Target, nucleoid-associated protein HOB30_02190 from Candidatus Falkowbacteria: MFDKLKMMNQARELQKKMKDIVIDVESNGLKIQINGKQEINSVEIVDETLLDRKESLENSIMNAVNDANSKAQREMAMKMQGEMGGLF

Starting antibody Fv: VH: DVKLVESGGGLVKLGGSLKLSCAASGFDFDEYSMSWVRQTPEKRLELVAVIIQLIEWIYYPDTVKGRFTISRDNAQNTLYLQMSSLKSEDTALYYCARVLEFGTLALAYWGQGTTLTVSS VL: DVVMTQTPLSLPVSLGDQASISCRSSQSLVNSNGITKLHWYLQKPGQSPKLLIYKVSNRASGVPDRFSGSGSGTDFTLKISRVEAEDLGVYFCSQDLAILITFGGGTKLEIK

Modelled complex:
């Protein structure tokens, strides 16, 4: 009861920090900025040759988004261990 | 009493797709983190996905990342696993599990599992 | 990934014997708050796994006191003081440090 309320408050504070943690990923000719909540803030096409090839662009977007999500996942797991002290 | 019932397993060809469901009862479903764990034919246990409720955060190991999607419907007390691009190494018994508590990912309750077989 | 290594792979016992199962992790399981993130499960024949012990030494609900866990850092032990027929099956250790849950390969407790 008391410990549950404390844990809920700590989780709420972690959620706020997660949005502020920004991870930049360059993958498959794209630059993606993703936050610790796994929300994509921006996407930039840096390999402009992709603009001439629809299927290549679609594949590059898919792969780059998955790469960004994976990197954000790993970095947030490490931060949750360190920054939330005992929550994970 | 906590009860978890998996369904949706079956025989699927390489590269195919399948969606597993887990019906939950006996607890306040929306308050708990949930997980999918699989047991291979060699009897090894492997995490497939976990969804951490209070921070709404999802984790996938690299073996399934990009191919599998965990989701939940709190109104229906149901956990899902959407699987695609299936490989022979995905053949396993898939368990739905409830996490013990927010900060301890011990798996306190397990269903009976549903079998996925991936064939060529 | 944290690798969990269990020994022995198979442990033949007589009913009433003490049994001891070892689990070793590839890195310390102590988190930044001093909590050790090591758990034990039992999978009886034909059943799903069941949580036995969490955070090294805490028995899950309904687990008899003949089960005890100990250890620190990277070396952990599950002990059964007097094996009963209902204790037979495969024991798994597991860790949840940094959220990626990994399991040991299992130890089969069986009648010799």
């Amino acid at each position: 009861m008391f410990d549950k309320l404390k844990m809920m408050n700590q989780a709420r504070e972690l959620q706020k920090k997660m949005k502020d943690i920004v991870i930049d990923v360059e993958s498959n000719g794209l630059k993606i900025q993703i936050n610790g909540k796994q929300e994509i803030n921006s996407v930039e096409i840096v390999d402009e040759t992709l603009l001439d090839r629809k299927e290549s662009l679609e594949n590059s977007i898919m792969n780059a988004v998955n790469d960004a999500n994976s990197k954000a996942q790993r970095e947030m797991a490490m931060k949750m261990q360190g920054e939330m002290g005992g929550l994970f | 009493d906590v009860k978890l019932v998996e369904s949706g397993g079956g025989l699927v060809k390489l590269g195919g797709s399948l969606k597993l469901s887990c019906a939950a009862s006996g607890f306040d479903f929306d308050e708990y983190s949930m997980s999918w764990v699989r047991q291979t034919p060699e009897k090894r246990l492997e995490l497939v996905a976990v969804i951490i409720q209070l921070i709404e955060w999802i984790y996938y190991p690299d073996t399934v990342k990009g191919r599998f999607t965990i989701s939940r419907d709190n109104a229906q007390n149901t956990l899902y696993l959407q699987m695609s691009s299936l490989k022979s190494e995905d053949t396993a018994l898939y368990y739905c599990a409830r996490v013990l508590e927010f900060g301890t990912l011990a798996l306190a309750y397990w269903g009976q599992g549903t079998t996925l077989t991936v064939s060529s | 990934d944290v690798v969990m290594t269990q020994t022995p792979l198979s442990l033949p016992v007589s009913l009433g014997d003490q049994a001891s199962i070892s689990c070793r992790s590839s890195q310390s399981l102590v988190n930044s708050n001093g909590i050790t993130k090591l758990h034990w499960y039992l999978q009886k024949p034909g059943q799903s796994p069941k949580l036995l012990i969490y955070k090294v030494s805490n028995r899950a609900s309904g687990v008899p006191d003949r089960f005890s866990g100990s250890g620190s850092g990277t070396d952990f032990t599950l002990k059964i003081s007097r094996v009963e027929a209902e204790d037979l099956g495969v024991y798994f250790c597991s860790q949840d440090l940094a959220i990626l849950i990994t399991f040991g390969g299992g130890t089969k407790l069986e009648i010799k």

The site comprised two helical stretches, Lys4 to Met18 and Asn66 to Gln81, the loop around Lys37, and a tail ending at Phe88. Initially, CDR-H2 lay against both helical stretches, while CDR-H3 and CDR-L1 met the tail. Binder residues are marked HC (heavy chain) or LC (light chain) and numbered sequentially along each chain; unmarked residues belong to the target. Nothing was measured in a laboratory, and every structure and effect on binding was a computer prediction. Each mutant was made from, and compared with, the best design so far, the incumbent.

HC F102P, in CDR-H3, was predicted to boost binding and became the incumbent. The phenylalanine had packed against Met7, Ala11, Leu87 and Phe88, whereas proline only grazed Met7 and Phe88. Reduced contact did not explain the gain, though proline may have stiffened the loop in a useful shape.

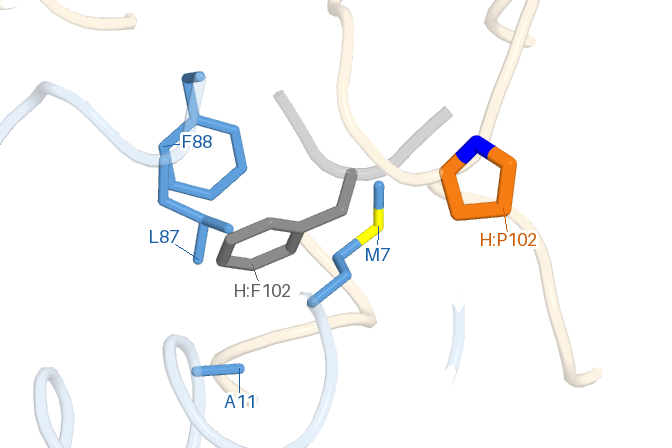
HC F102P beside Met7, Ala11, Leu87 and Phe88, with the old side chain gray, the new one orange and target residues blue. Here and below, any dashes link polar atoms that lie close in one sampled model; the description keeps to bonds found in a majority of the models.

Combining HC E56G, I58T, E101D and P102F was predicted to diminish binding sharply. The replaced residues had touched the target lightly at most, yet the mutant could not be placed reliably. Reversing the proline edit probably contributed, but the individual effects were inseparable, and the incumbent stood.

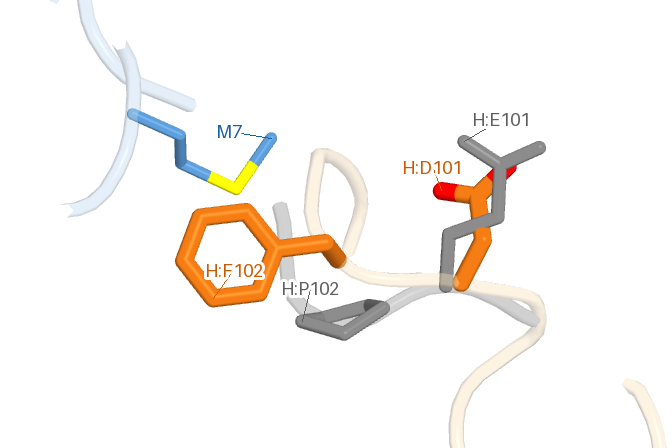
HC P102F and E101D near Met7, overlaid on the earlier design's pose.

LC L97G, in CDR-L3, was predicted to diminish binding and was dropped. Leucine had packed against Gln81, which glycine scarcely reached. HC Gly103 gained a backbone hydrogen bond with Leu87, but LC Asn31 and LC Asn33 lost theirs to the Phe88 and Gly86 backbones, suggesting a looser light-chain hold on the tail.

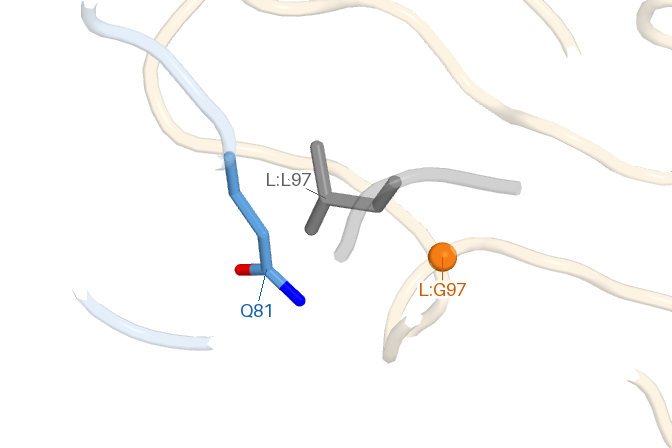
LC L97G beside Gln81.

HC E56K left predicted binding essentially unchanged and was not kept. Both side chains only brushed Lys37, so charge at this CDR-H2 position seemed to matter little. Elsewhere, HC Asp62 lost its salt bridge with Arg74.

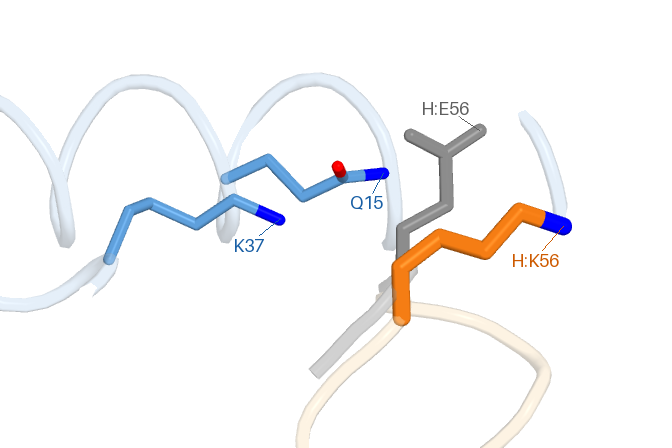
HC E56K near Gln15 and Lys37.

With HC I52Y, in CDR-H2, binding was predicted to diminish, and the incumbent remained. Isoleucine had packed against Phe88, but tyrosine found no lasting contact, and LC Asn31 lost its hydrogen bond to the Phe88 backbone. The larger ring may have unseated the end of the tail.

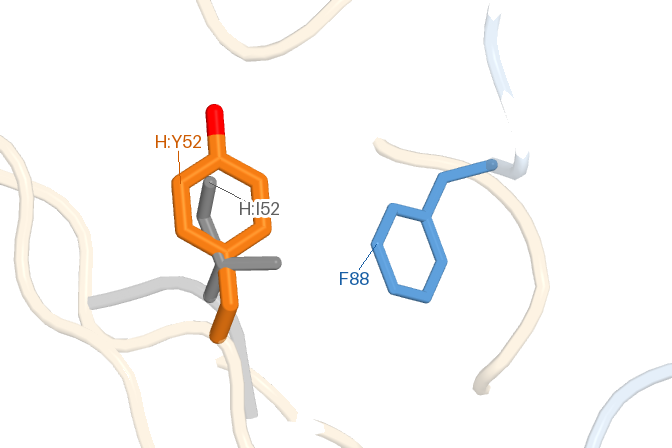
HC I52Y beside Phe88.

HC L54I and Y59F, together with LC S32K and I99N, were predicted to diminish binding severely and were discarded. No dependable binding arrangement emerged. Previously, HC Leu54 had packed against Met7, Ala11 and Leu87, HC Tyr59 against Gln73, and LC Ile99 against Met80, while LC Ser32 had hydrogen-bonded to the tail backbone. A polar asparagine might have suited Met80 poorly, but no edit could be singled out.

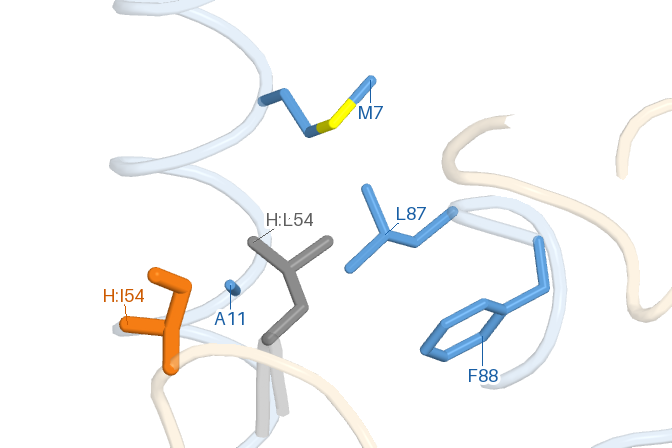
HC L54I near Met7, Ala11, Leu87 and Phe88, overlaid on the earlier design's pose.

HC T104N was predicted to boost binding and was carried forward. Neither residue touched the target consistently. However, neighboring HC Leu105 began packing against Phe88, while HC Trp57 lost its hydrogen bond to the Gly36 backbone. The benefit was probably indirect, through the shape of CDR-H3.

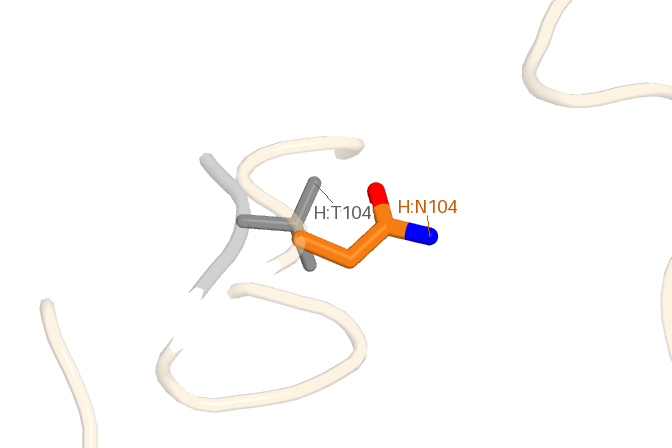
HC T104N, with no target residue close enough to be drawn.

A mutant carrying HC Y59L and G103R with LC S32N and N33G was predicted to boost binding, and all four edits entered the incumbent. Where glycine had made only glancing contact, HC Arg103 packed against Met7 and Leu87 and hydrogen-bonded to the Gly86 and Leu87 backbones. HC Leu59 kept the packing on Gln73. LC position 32 traded packing on Glu83 for packing and a backbone hydrogen bond at Gly82, while LC position 33 lost its hold on Gly86. Arginine's long stem and hydrogen-bonding tip plausibly suited the tail, but credit belonged to the set.

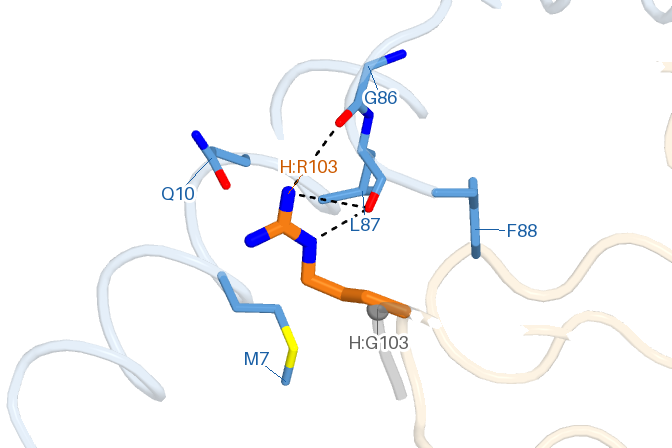
HC G103R among Met7, Gln10, Gly86, Leu87 and Phe88.

For HC I52N, I58Q and P102Y with LC K37R, binding was predicted to diminish greatly, so none was retained. HC Asn52 still packed on Phe88, HC Tyr102 still packed on Met7, and HC Gln58 remained peripheral. LC Arg37, however, lost the lysine's hydrogen bond to the Phe88 backbone. HC Leu54 also lost packing on Ala11 and Phe88, and HC Arg103 on Met7. The damage could not be traced to one edit.

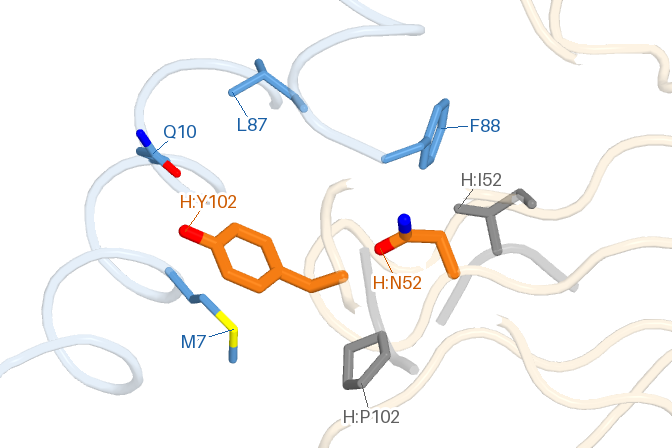
HC P102Y and I52N near Met7, Gln10, Leu87 and Phe88.

HC E56D made no appreciable difference to predicted binding, and glutamate stayed. Both residues hydrogen-bonded to Lys37 through their own backbone, an interaction that shortening the side chain would be expected to spare.

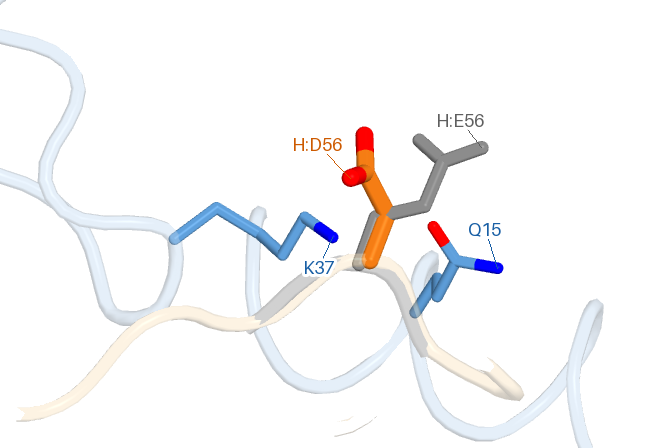
HC E56D near Gln15 and Lys37.

HC I55V, in CDR-H2, was predicted to diminish binding drastically and was rejected. Isoleucine had packed against Ala11, Leu14, Gln15, Met18 and Phe88. Valine kept its backbone hydrogen bond to Lys37 but packed only on Leu14. Removing a single carbon apparently left this largely hydrophobic pocket underfilled.

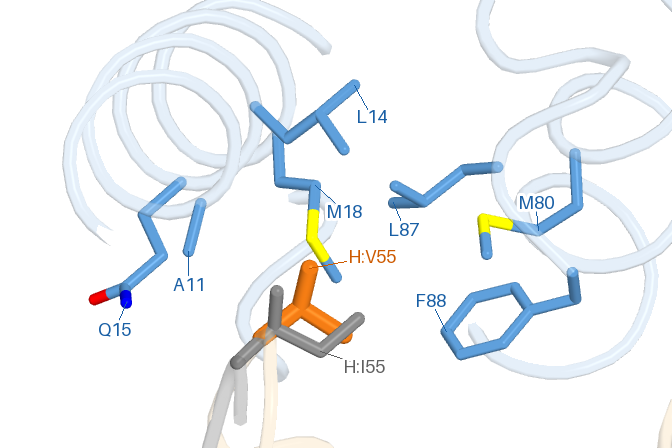
HC I55V among Ala11, Leu14, Gln15, Met18, Met80, Leu87 and Phe88.

Binding was predicted to diminish with HC W57F, which was set aside. Phenylalanine retained packing on Met18 and Met76 and picked up Gln38, but lost Met80. Tryptophan's broader ring seemed better able to span these methionines from CDR-H2.

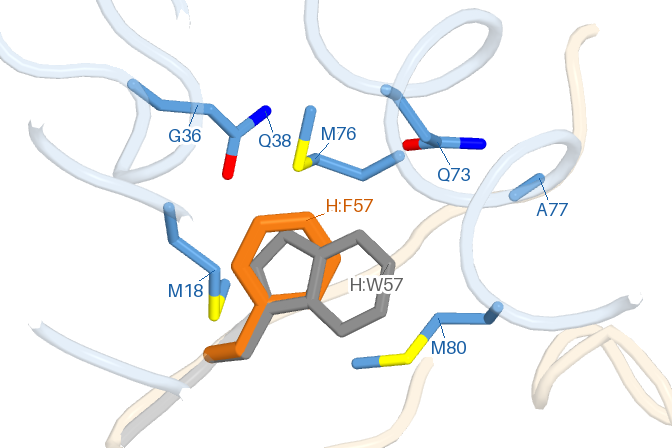
HC W57F among Met18, Gln38, Met76 and Met80.

LC L100G, in CDR-L3, was predicted to diminish binding, leaving the incumbent in place. Leucine had only skimmed Gln73, and glycine made no stable contact. HC Trp57 meanwhile exchanged packing on Met80 for Gln38 and Gln73, suggesting that the leucine had helped to position the interface indirectly.

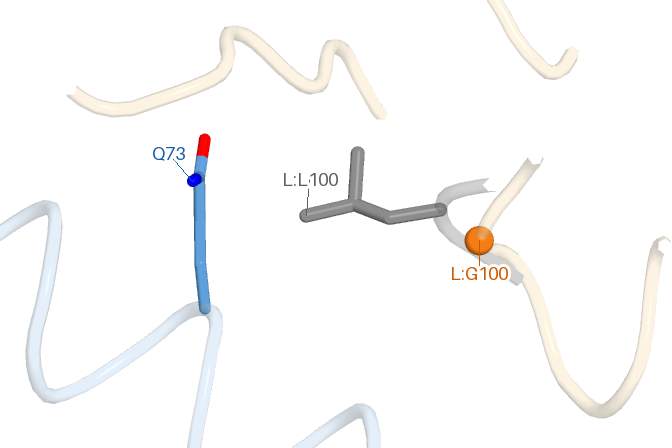
LC L100G near Gln73.

HC R103W was predicted to diminish binding and was not adopted. Tryptophan still packed on Met7 but lost the packing on Leu87 and the hydrogen bonds to the Gly86 and Leu87 backbones. HC Leu54 and HC Pro102 also lost their packing on Met7. Bulk alone apparently could not replace arginine's flexible reach and hydrogen-bond donors.

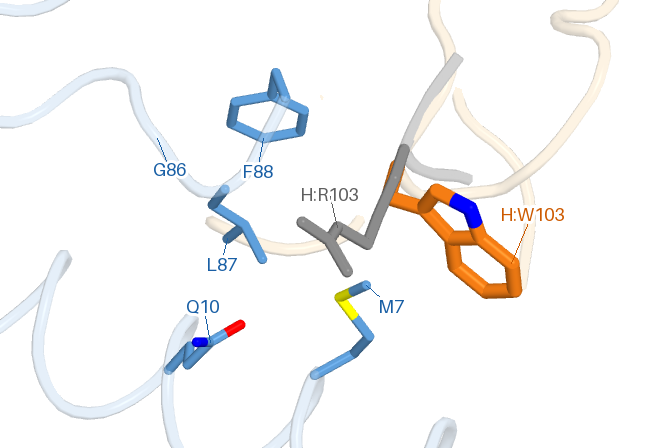
HC R103W among Met7, Gln10, Gly86, Leu87 and Phe88.

LC L97G, tried on the current incumbent, was predicted to boost binding and was kept. Glycine again gave up packing on Gln81, but now LC Asn31 packed against that residue and the LC Ser28 backbone hydrogen-bonded to it. HC Lys65 gained packing on Asn69, while HC Leu54 lost Phe88. The reversal of the earlier result suggested that the intervening edits had let CDR-L1 use the vacated space.

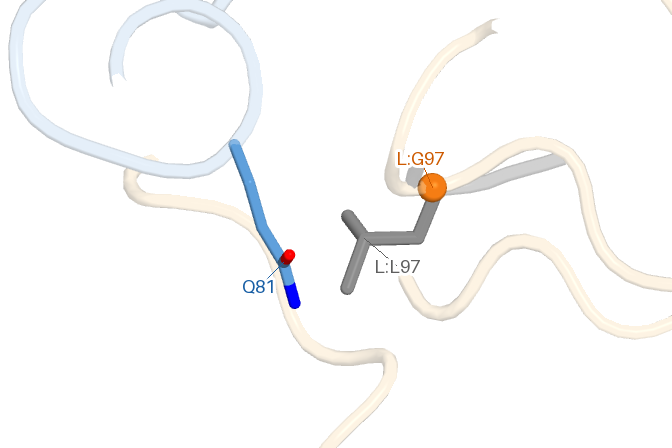
LC L97G beside Gln81.

That mutant was the best overall, with a confidently modelled interface and far better predicted binding than the start. It carried HC Y59L, F102P, G103R and T104N, and LC S32N, N33G and L97G.

Final design: VH: DVKLVESGGGLVKLGGSLKLSCAASGFDFDEYSMSWVRQTPEKRLELVAVIIQLIEWILYPDTVKGRFTISRDNAQNTLYLQMSSLKSEDTALYYCARVLEPRNLALAYWGQGTTLTVSS VL: DVVMTQTPLSLPVSLGDQASISCRSSQSLVNNGGITKLHWYLQKPGQSPKLLIYKVSNRASGVPDRFSGSGSGTDFTLKISRVEAEDLGVYFCSQDGAILITFGGGTKLEIK

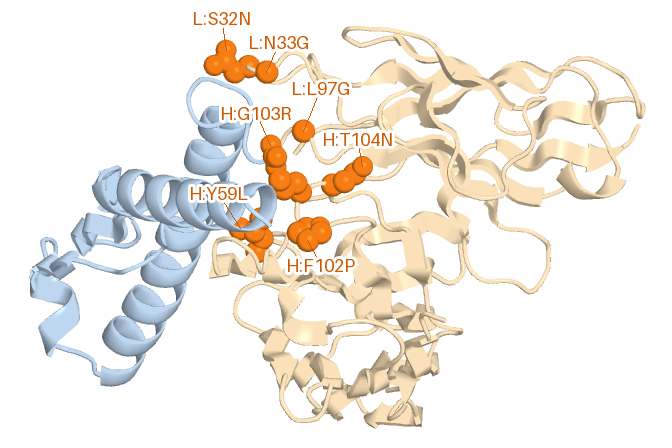
The final complex, with the target pale blue, the binder pale orange and side chains that differ from the start as orange spheres.

The predictions favored a well-filled hydrophobic center: isoleucine at HC 55 against Ala11, Leu14, Met18 and Phe88, and tryptophan at HC 57 across Met18, Met76 and Met80. Aliphatic side chains at HC 52, 54 and 105 and LC 99 surrounded these anchors. In CDR-H3, proline was preferred at HC 102 and asparagine at HC 104, with arginine at HC 103 bonding to the tail backbone. Polar contacts lined the rim, from HC Glu31 to Lys4, HC Asp62 to Arg74, and CDR-L1 to Gln81 and the Phe88 backbone. HC 56 tolerated either charge, whereas glycine at LC 97 helped only in the later background. The predictions argued against smaller residues at HC 55 or 57, tyrosine at HC 52, tryptophan at HC 103 and glycine at LC 100.